The starting design was a helical minibinder of 77 residues, set against a phage protein from Bacillaceae.

Target sequence: MAYLTIDGKDYAARCDFAFDRTANEKYAKEDKNGDKSGGTLSIYLSLLNDDAAYLSAFWDCALAYLKKGKPSVEQIEEALAKIINEDETGNAADELIKEAFKTLDSAGFFKGKIRQHWKMIEKMAQPKKVSPNETPEMEAKRLEEDEANKEMLEMMKEAYNEKTGSTTTK

Starting binder sequence: SDEEIDKKNIKKYEGVLKEMKELLKKYPDDKDLKFYVGLVNIYIDMFKRTKDRKKKTVILYQLDWLKGEYEKARASY

This is the structural model for those sequences.
Amino acid sequence: MAYLTIDGKDYAARCDFAFDRTANEKYAKEDKNGDKSGGTLSIYLSLLNDDAAYLSAFWDCALAYLKKGKPSVEQIEEALAKIINEDETGNAADELIKEAFKTLDSAGFFKGKIRQHWKMIEKMAQPKKVSPNETPEMEAKRLEEDEANKEMLEMMKEAYNEKTGSTTTK
Amino acid sequence: SDEEIDKKNIKKYEGVLKEMKELLKKYPDDKDLKFYVGLVNIYIDMFKRTKDRKKKTVILYQLDWLKGEYEKARASY
């Protein structure tokens, strides 16, 4: 359970309906028809990518269940900045990102969306089938693409394990 | 230059996204298409914001794969 102290009060993160609604309203990219979706996945992937700006987005969404008692975005940003600036180790931003990512990654409410994303990444990394009329030039290109996709999966899994404390080997 | 290459890639995948969105208008309840449109949109935004060259390359591999999957699926619509 992730907590943030704001003005001497501890707030617990919740990653459920209010999180998803706020993420879609405020942090999703709007299409031409005004539809907003993918806000939670955007926060998830941005945290995985070490985008510290999405720490405030995570907490803004994670505290949305509080309604009237919810701290403002400005209060959230100020509290995060205080933790980061006062930390003599220099690691606070990374630790806050790890905690936020782990909280969202373990949330039962989003497991379906998260699993769908990782399943697609793993499918992408599978070796492509050999066509019946493959030339040596086509073979070389296919093998090059398969290796690049494998490297991409390994880099993404490394980032995931760094955030969760797991190894890529189970 | 890296900036010219990045600008070209952004234009390329924003074009793919636009095409996918037009198809989604015809099939607004297609959940797989909606998911792909959302994901391509997310990765383009992340590509624009990401400074690290290795991370940008990872995002490009994702975008290229999604483009390929979309092109295969488009043939069946």
């Amino acid at each position: 359970m992730a907590y943030l102290t704001i003005d001497g009060k501890d707030y617990a993160a919740r990653c459920d309906f209010a999180f998803d609604r706020t993420a879609n309203e405020k942090y999703a990219k709007e299409d031409k028809n005004g539809d907003k979706s993918g806000g939670t996945l955007s926060i998830y992937l941005s945290l995985l990518n070490d985008d510290a700006a999405y720490l405030s987005a995570f907490w803004d969404c994670a505290l949305a269940y509080l309604k009237k008692g919810k701290p403002s975005v400005e209060q959230i940003e100020e509290a995060l900045a205080k933790i980061i600036n006062e930390d003599e180790t220099g690691n606070a931003a990374d630790e806050l990102i790890k905690e936020a990512f782990k909280t969202l990654d373990s949330a039962g409410f989003f497991k379906g969306k998260i699993r769908q994303h990782w399943k697609m990444i793993e499918k992408m990394a599978q070796p492509k089938k050999v066509s019946p009329n493959e030339t040596p030039e086509m073979e070389a290109k296919r093998l090059e693409e398969d290796e690049a996709n494998k490297e991409m999966l390994e880099m993404m899994k490394e980032a995931y394990n760094e955030k969760t404390g797991s190894t890529t080997t189970k | 230059s890296d900036e010219e290459i990045d600008k070209k890639n952004i234009k390329k995948y924003e074009g793919v996204l636009k095409e996918m969105k037009e198809l989604l208008k015809k099939y607004p309840d297609d959940k797989d298409l909606k998911f792909y449109v959302g994901l391509v949109n997310i990765y383009i935004d992340m590509f624009k914001r990401t400074k690290d060259r290795k991370k940008k390359t990872v995002i490009l591999y994702q975008l290229d794969w999604l483009k390929g999957e979309y092109e295969k699926a488009r043939a069946s619509y």

The binder lay on the target by its second and third helices. On the second, Phe35, Leu39, Ile42 and Met46 covered a patch that included target Leu41, Leu45, His117 and Met120. On the third, Val58, Gln62 and Trp65 met a methionine-rich surface around target Met124, Met152 and Met155. All structures and changes in binding described here were computed, not measured.

In round 1, the predicted affinity of the tyrosine 43 to methionine variant came out about even with the starting design. On the binder's second helix, Tyr43 had rested against target Leu45 and hydrogen-bonded to target His117, whereas methionine only grazed Leu45. That bond seemed dispensable, but with no gain, the replacement was not kept.

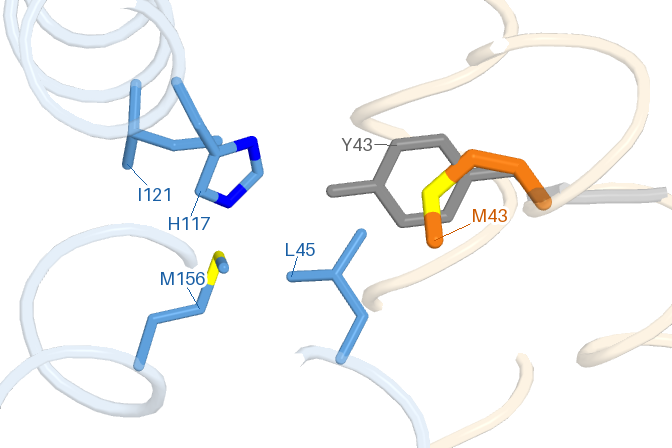
Tyrosine 43 to methionine near target Leu45 and His117, with the old side chain gray, the new one orange and target residues blue. Only one of the repeated predictions is pictured each time, with dashes for its possible hydrogen bonds; only those that persist from model to model count as bonds in the text.

With methionine 46 to asparagine in round 2, binding was expected to fall far below the running best. Met46 had leaned on target Leu45 and Asn49, and the variant could not be placed reliably. A short polar amide was probably a poor partner for the leucine, and Met46 stayed.

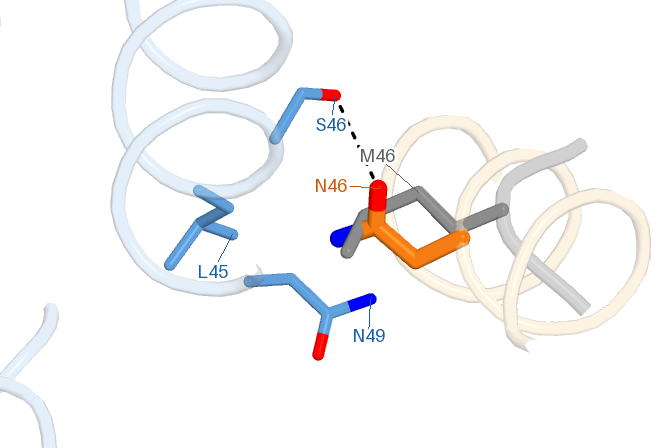
Methionine 46 to asparagine, with target Leu45, Ser46 and Asn49.

Round 3 paired phenylalanine 35 to isoleucine with glutamate 69 to methionine, and the prediction was a large setback. Phe35 had covered target Gln116 and Met120, while Glu69, on the third helix, had hardly reached target Lys123. No dependable pose emerged, and the pair was dropped. Losing the ring may have hurt, but neither replacement was tested alone.

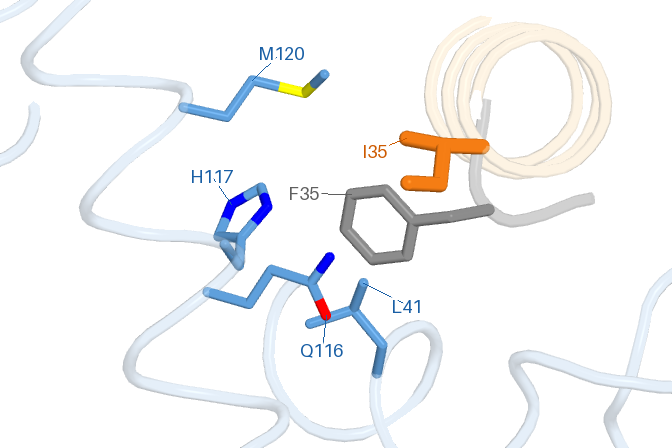
Phenylalanine 35 to isoleucine, with target Gln116, His117 and Met120.

With phenylalanine 35 to tyrosine installed in round 4, the design was predicted to be a superior binder and became the running best. Tyrosine preserved the aromatic contact with target Met120 and gave up the one with Gln116. Its hydroxyl showed no new bond in this pose, so the contacts left the gain unexplained.

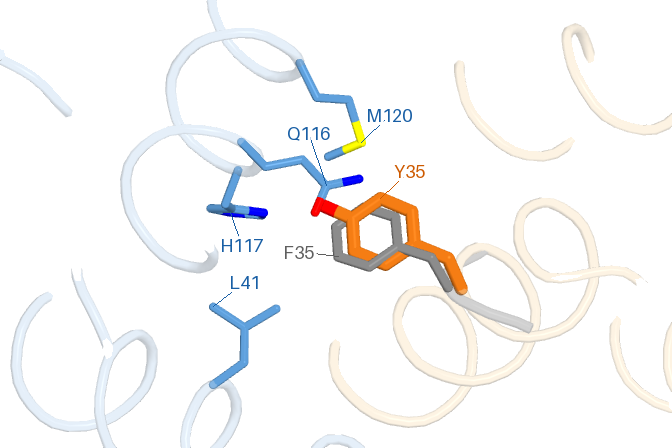
Phenylalanine 35 to tyrosine, with target Leu41, His117 and Met120.

In round 5, the glutamate 69 to asparagine variant was modelled to engage the target more strongly than the running best, and it was kept. Glu69 had lacked a steady partner, but Asn69 met target Met124 as the pose shifted. Binder Asp32 gained a salt bridge to target Lys123, and binder Tyr35 a hydrogen bond to the backbone of target His117, while binder Tyr43 lost its contacts. The benefit may have come from this broader reseating.

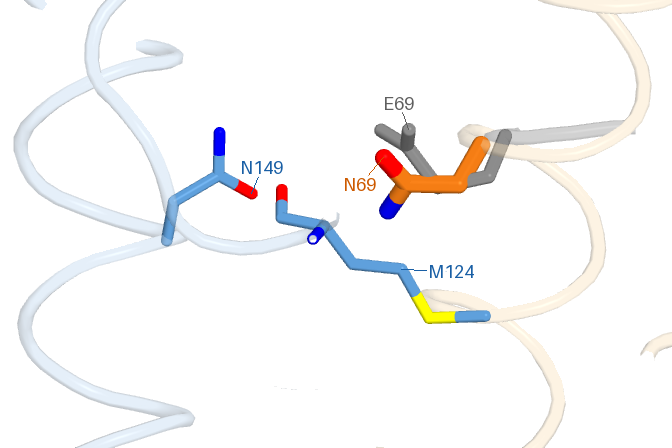
Glutamate 69 to asparagine near target Met124 and Asn149, with the old binder laid onto the new pose.

The computed affinity of the asparagine 41 to histidine variant came out far behind in round 6, so Asn41 stayed. Both side chains reached from the second helix to target Lys29, and binder Trp65 gained contact with target Asn149. Nothing there accounted for so large a loss.

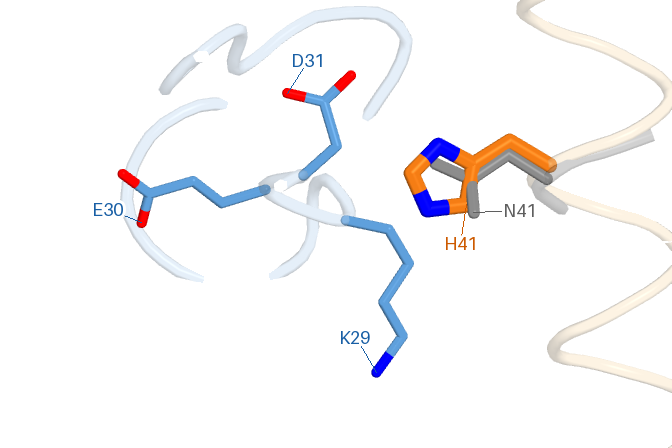
Asparagine 41 to histidine, with target Lys29, Glu30 and Asp31.

After valine 58 to aspartate in round 7, binding was expected to decrease sharply, and the replacement was discarded. Valine had sat against target Met155, while the variant found no convincing pose. A carboxylate there would probably shed water with no compensating charge to meet.

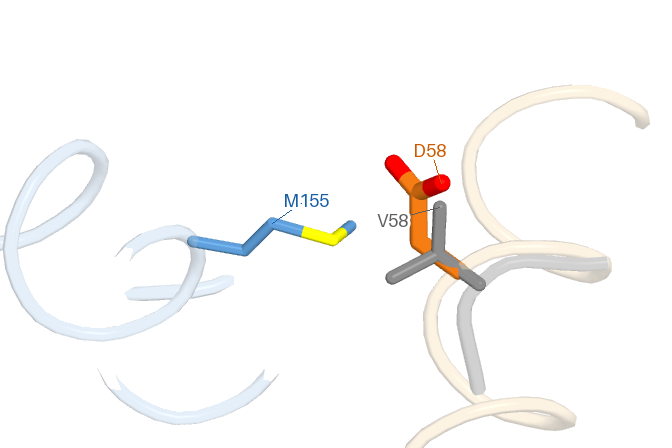
Valine 58 to aspartate, with target Met155.

For methionine 46 to isoleucine in round 8, the prediction was an improvement, and it was carried forward. Isoleucine touched the same target residues, Leu45, Ser46 and Asn49, and binder Arg49 settled against target Asp51. Unlike asparagine, it kept the position hydrophobic, and its less flexible side chain may have cost less to hold in place than methionine's.

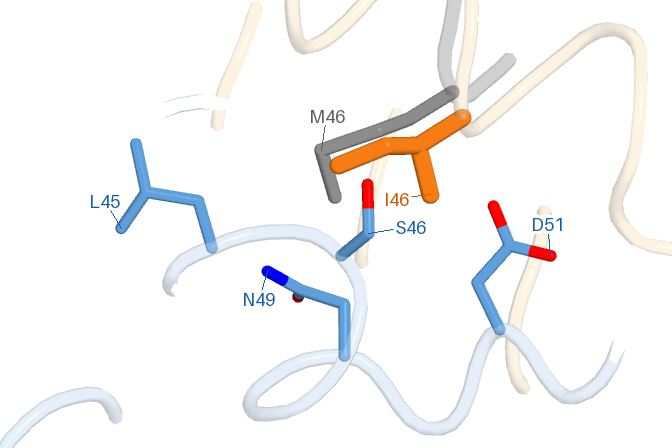
Methionine 46 to isoleucine, with target Leu45, Ser46, Asn49 and Asp51.

With tyrosine 35 to asparagine and tryptophan 65 to leucine installed, round 9 gave what was predicted to be an inferior binder. Position 35 lost its hold on target His117 and Met120. Leu65 retained target Met124, Ala125 and Met152 but lost Ile121, Met156 and a hydrogen bond to Asn149, and the pose shifted. Removing both rings plausibly left too little surface covered, and neither replacement was kept.

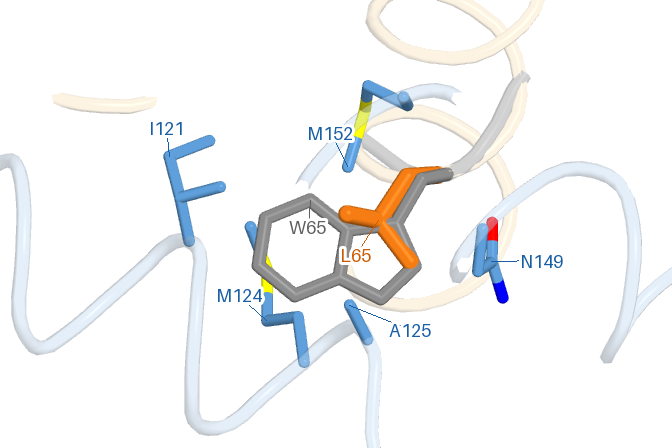
Tryptophan 65 to leucine near target Met124, Ala125 and Met152, with the old binder laid onto the new pose.

The round 10 variant, threonine 50 to leucine with valine 58 to phenylalanine, was computed to engage the target more strongly and became the running best. In the binder's loop, Leu50 reached target Asp51, where threonine had made no lasting contact. Phe58 stayed on target Met155, and binder Ile59 picked up target Asn49. Aromatic rings often pair well with methionine, though either replacement could have supplied the gain.

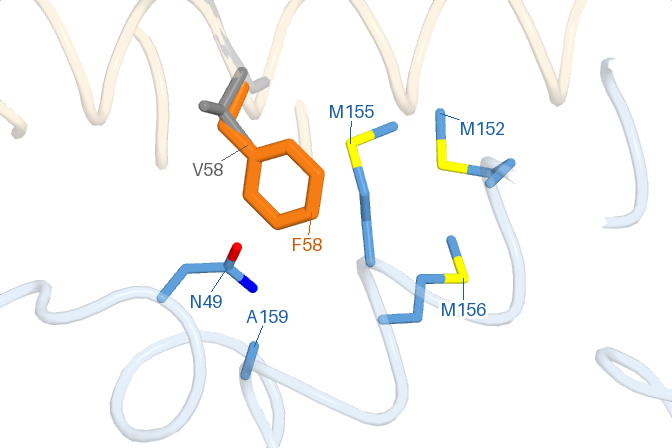
Valine 58 to phenylalanine, with target Met152, Met155 and Met156.

Round 11 combined asparagine 41 to phenylalanine, isoleucine 46 to methionine and lysine 72 to arginine, and predicted affinity came out behind. Phe41 added target Ser37, Met46 added target Asn49, and Arg72, on the third helix, kept a salt bridge to target Glu145 while remaining beside the like charge of target Lys128. Despite the extra contacts, the set was rejected. Undoing round 8 may have contributed to the loss.

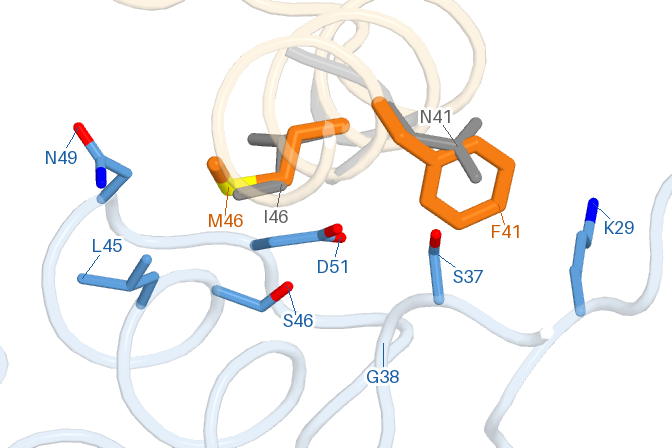
Isoleucine 46 to methionine and asparagine 41 to phenylalanine, with target Lys29, Ser37, Leu45 and Asn49.

With tyrosine 36 to methionine, tryptophan 65 to phenylalanine and lysine 72 to tryptophan in round 12, binding was expected to increase, and all three were adopted. Met36, on the second helix, remained against target Met124. Phe65 lost the hydrogen bond to target Asn149 but still spanned target Met124, Met152 and Met156. Trp72 lay against target Lys128 and Arg142, with a hydrogen bond to Glu145 in place of the salt bridge. Relieving the repulsion from Lys128 may have helped, although no variant isolated it.

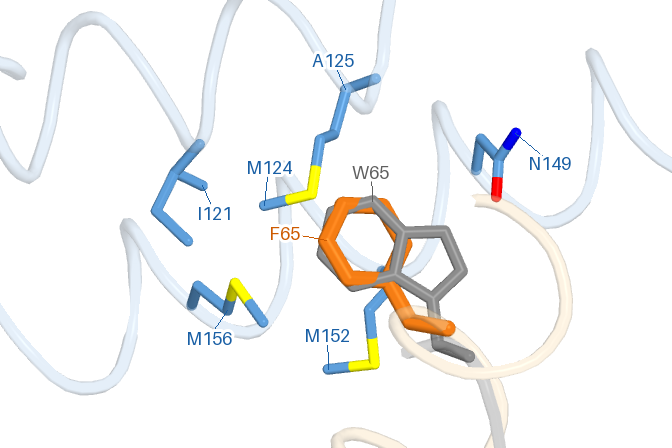
Tryptophan 65 to phenylalanine, with target Met124, Asn149, Met152 and Met156.

For lysine 55 to serine in round 13, the prediction was a neutral change, and Lys55 stayed. On the third helix, it had formed a salt bridge with target Asp50, which serine merely brushed. The bridge apparently added little, as is common when water competes for the charges.

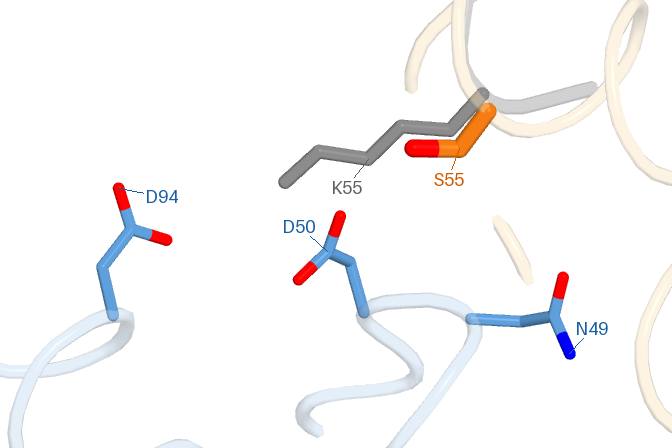
Lysine 55 to serine, with target Asn49, Asp50 and Asp94.

With aspartate 45 to asparagine installed in round 14, the design was predicted to be an equivalent binder and was not adopted. The neutral amide gave up the second helix's salt bridge to target Lys29, suggesting that this pair also carried little weight.

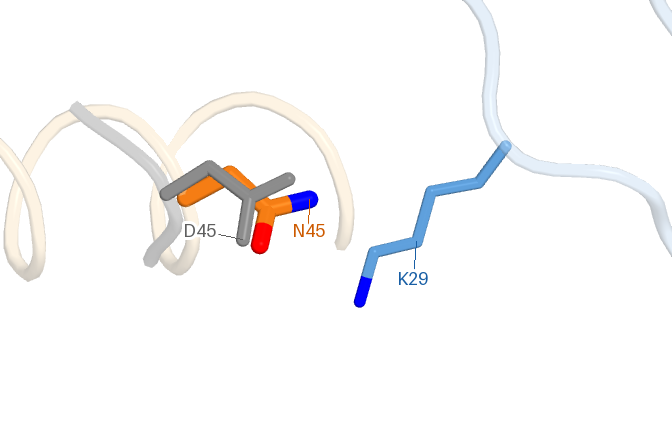
Aspartate 45 to asparagine, with target Lys29.

In round 15, the lysine 34 to glutamate variant was modelled to engage the target about as strongly as the running best, which stood. Lys34, on the second helix, had only skimmed target Asp31, and glutamate found no steady partner. The position was probably too peripheral for its charge to matter.

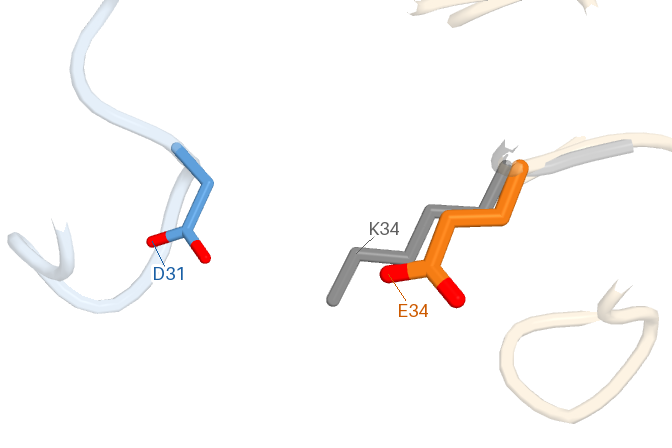
Lysine 34 to glutamate, with target Asp31.

Round 16 joined isoleucine 42 to leucine with arginine 49 to leucine, and predicted affinity came out far behind. Ile42 had nestled among target Leu41, Ser42 and Leu45. Further along the same helix, Arg49 had hydrogen-bonded to target Ser46, formed a salt bridge with Asp51 and leaned on Tyr54. The variant had no trustworthy pose and was dropped. Leucine could not reproduce arginine's polar bonds, a likely but unproven cause.

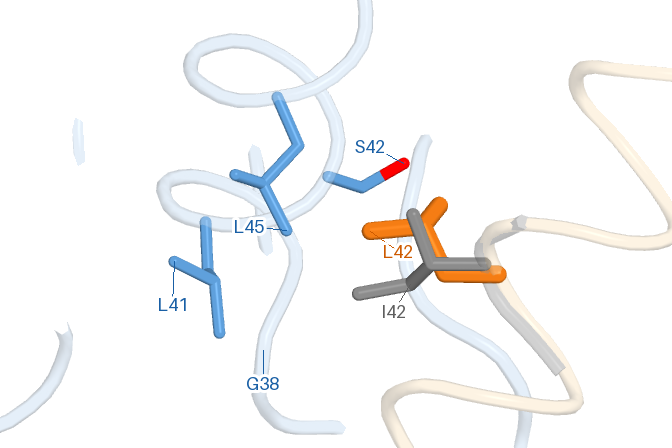
Isoleucine 42 to leucine near target Leu41, Ser42 and Leu45, with the variant laid onto the earlier design's pose.

With isoleucine 42 to leucine, glutamine 62 to isoleucine and phenylalanine 65 to arginine in round 17, binding was expected to decrease, and none was kept. Leu42 held the same neighbors as isoleucine, hinting that Arg49 had been the costlier loss in round 16. Ile62 forfeited a hydrogen bond to target Asn49. Arg65 gained a salt bridge to target Glu145 but left target Met124 and Met156, possibly a poor exchange.

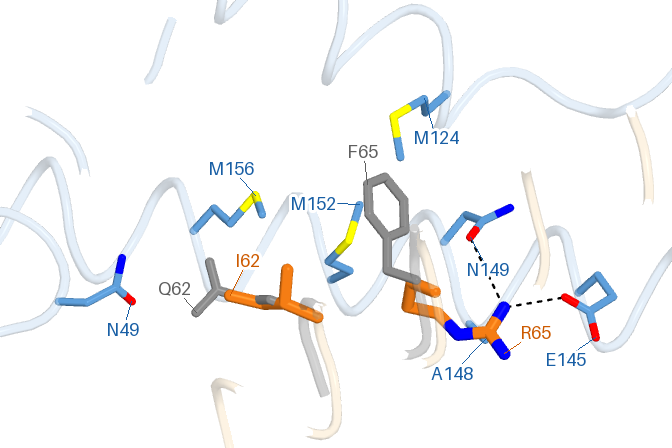
Phenylalanine 65 to arginine and glutamine 62 to isoleucine, with target Asn49, Met124, Glu145 and Met156.

The overall best was therefore the round 12 design, predicted to bind far better than the start, with a confidently modelled interface. Its new residues were Tyr35, Met36, Ile46, Leu50, Phe58, Phe65, Asn69 and Trp72.

Final binder sequence: SDEEIDKKNIKKYEGVLKEMKELLKKYPDDKDLKYMVGLVNIYIDIFKRLKDRKKKTFILYQLDFLKGNYEWARASY

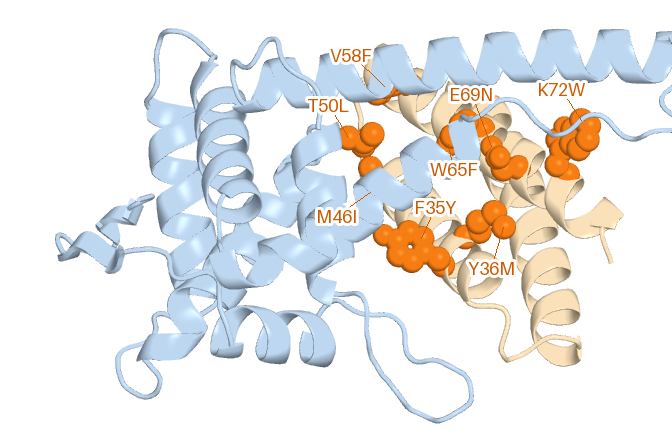
The final complex, with the target pale blue, the binder pale orange and side chains that differ from the start as orange spheres.

The predictions favored a binder that covered this target's methionines and leucines with aromatic and hydrophobic side chains. That meant tyrosine at 35 against target His117 and Met120, isoleucines at 42 and 46 around target Leu45, and phenylalanines at 58 and 65 across target Met124, Met152, Met155 and Met156. The favored design added polar bonds from Arg49 to target Ser46 and Asp51, from Gln62 to target Asn49, and from Asn69 to target Met124 and Lys128, with an uncharged Trp72 beside that lysine. Of these choices, only Tyr35, Ile46 and Asn69 were shown to help individually.

The predictions disfavored asparagine at 46, aspartate at 58 and histidine at 41, as well as combinations that removed Arg49 or the rings at 35 or 65. They were largely indifferent to the replacements tried at 34, 43, 45 and 55, so a salt bridge or hydrogen bond alone was a poor guide to which positions mattered.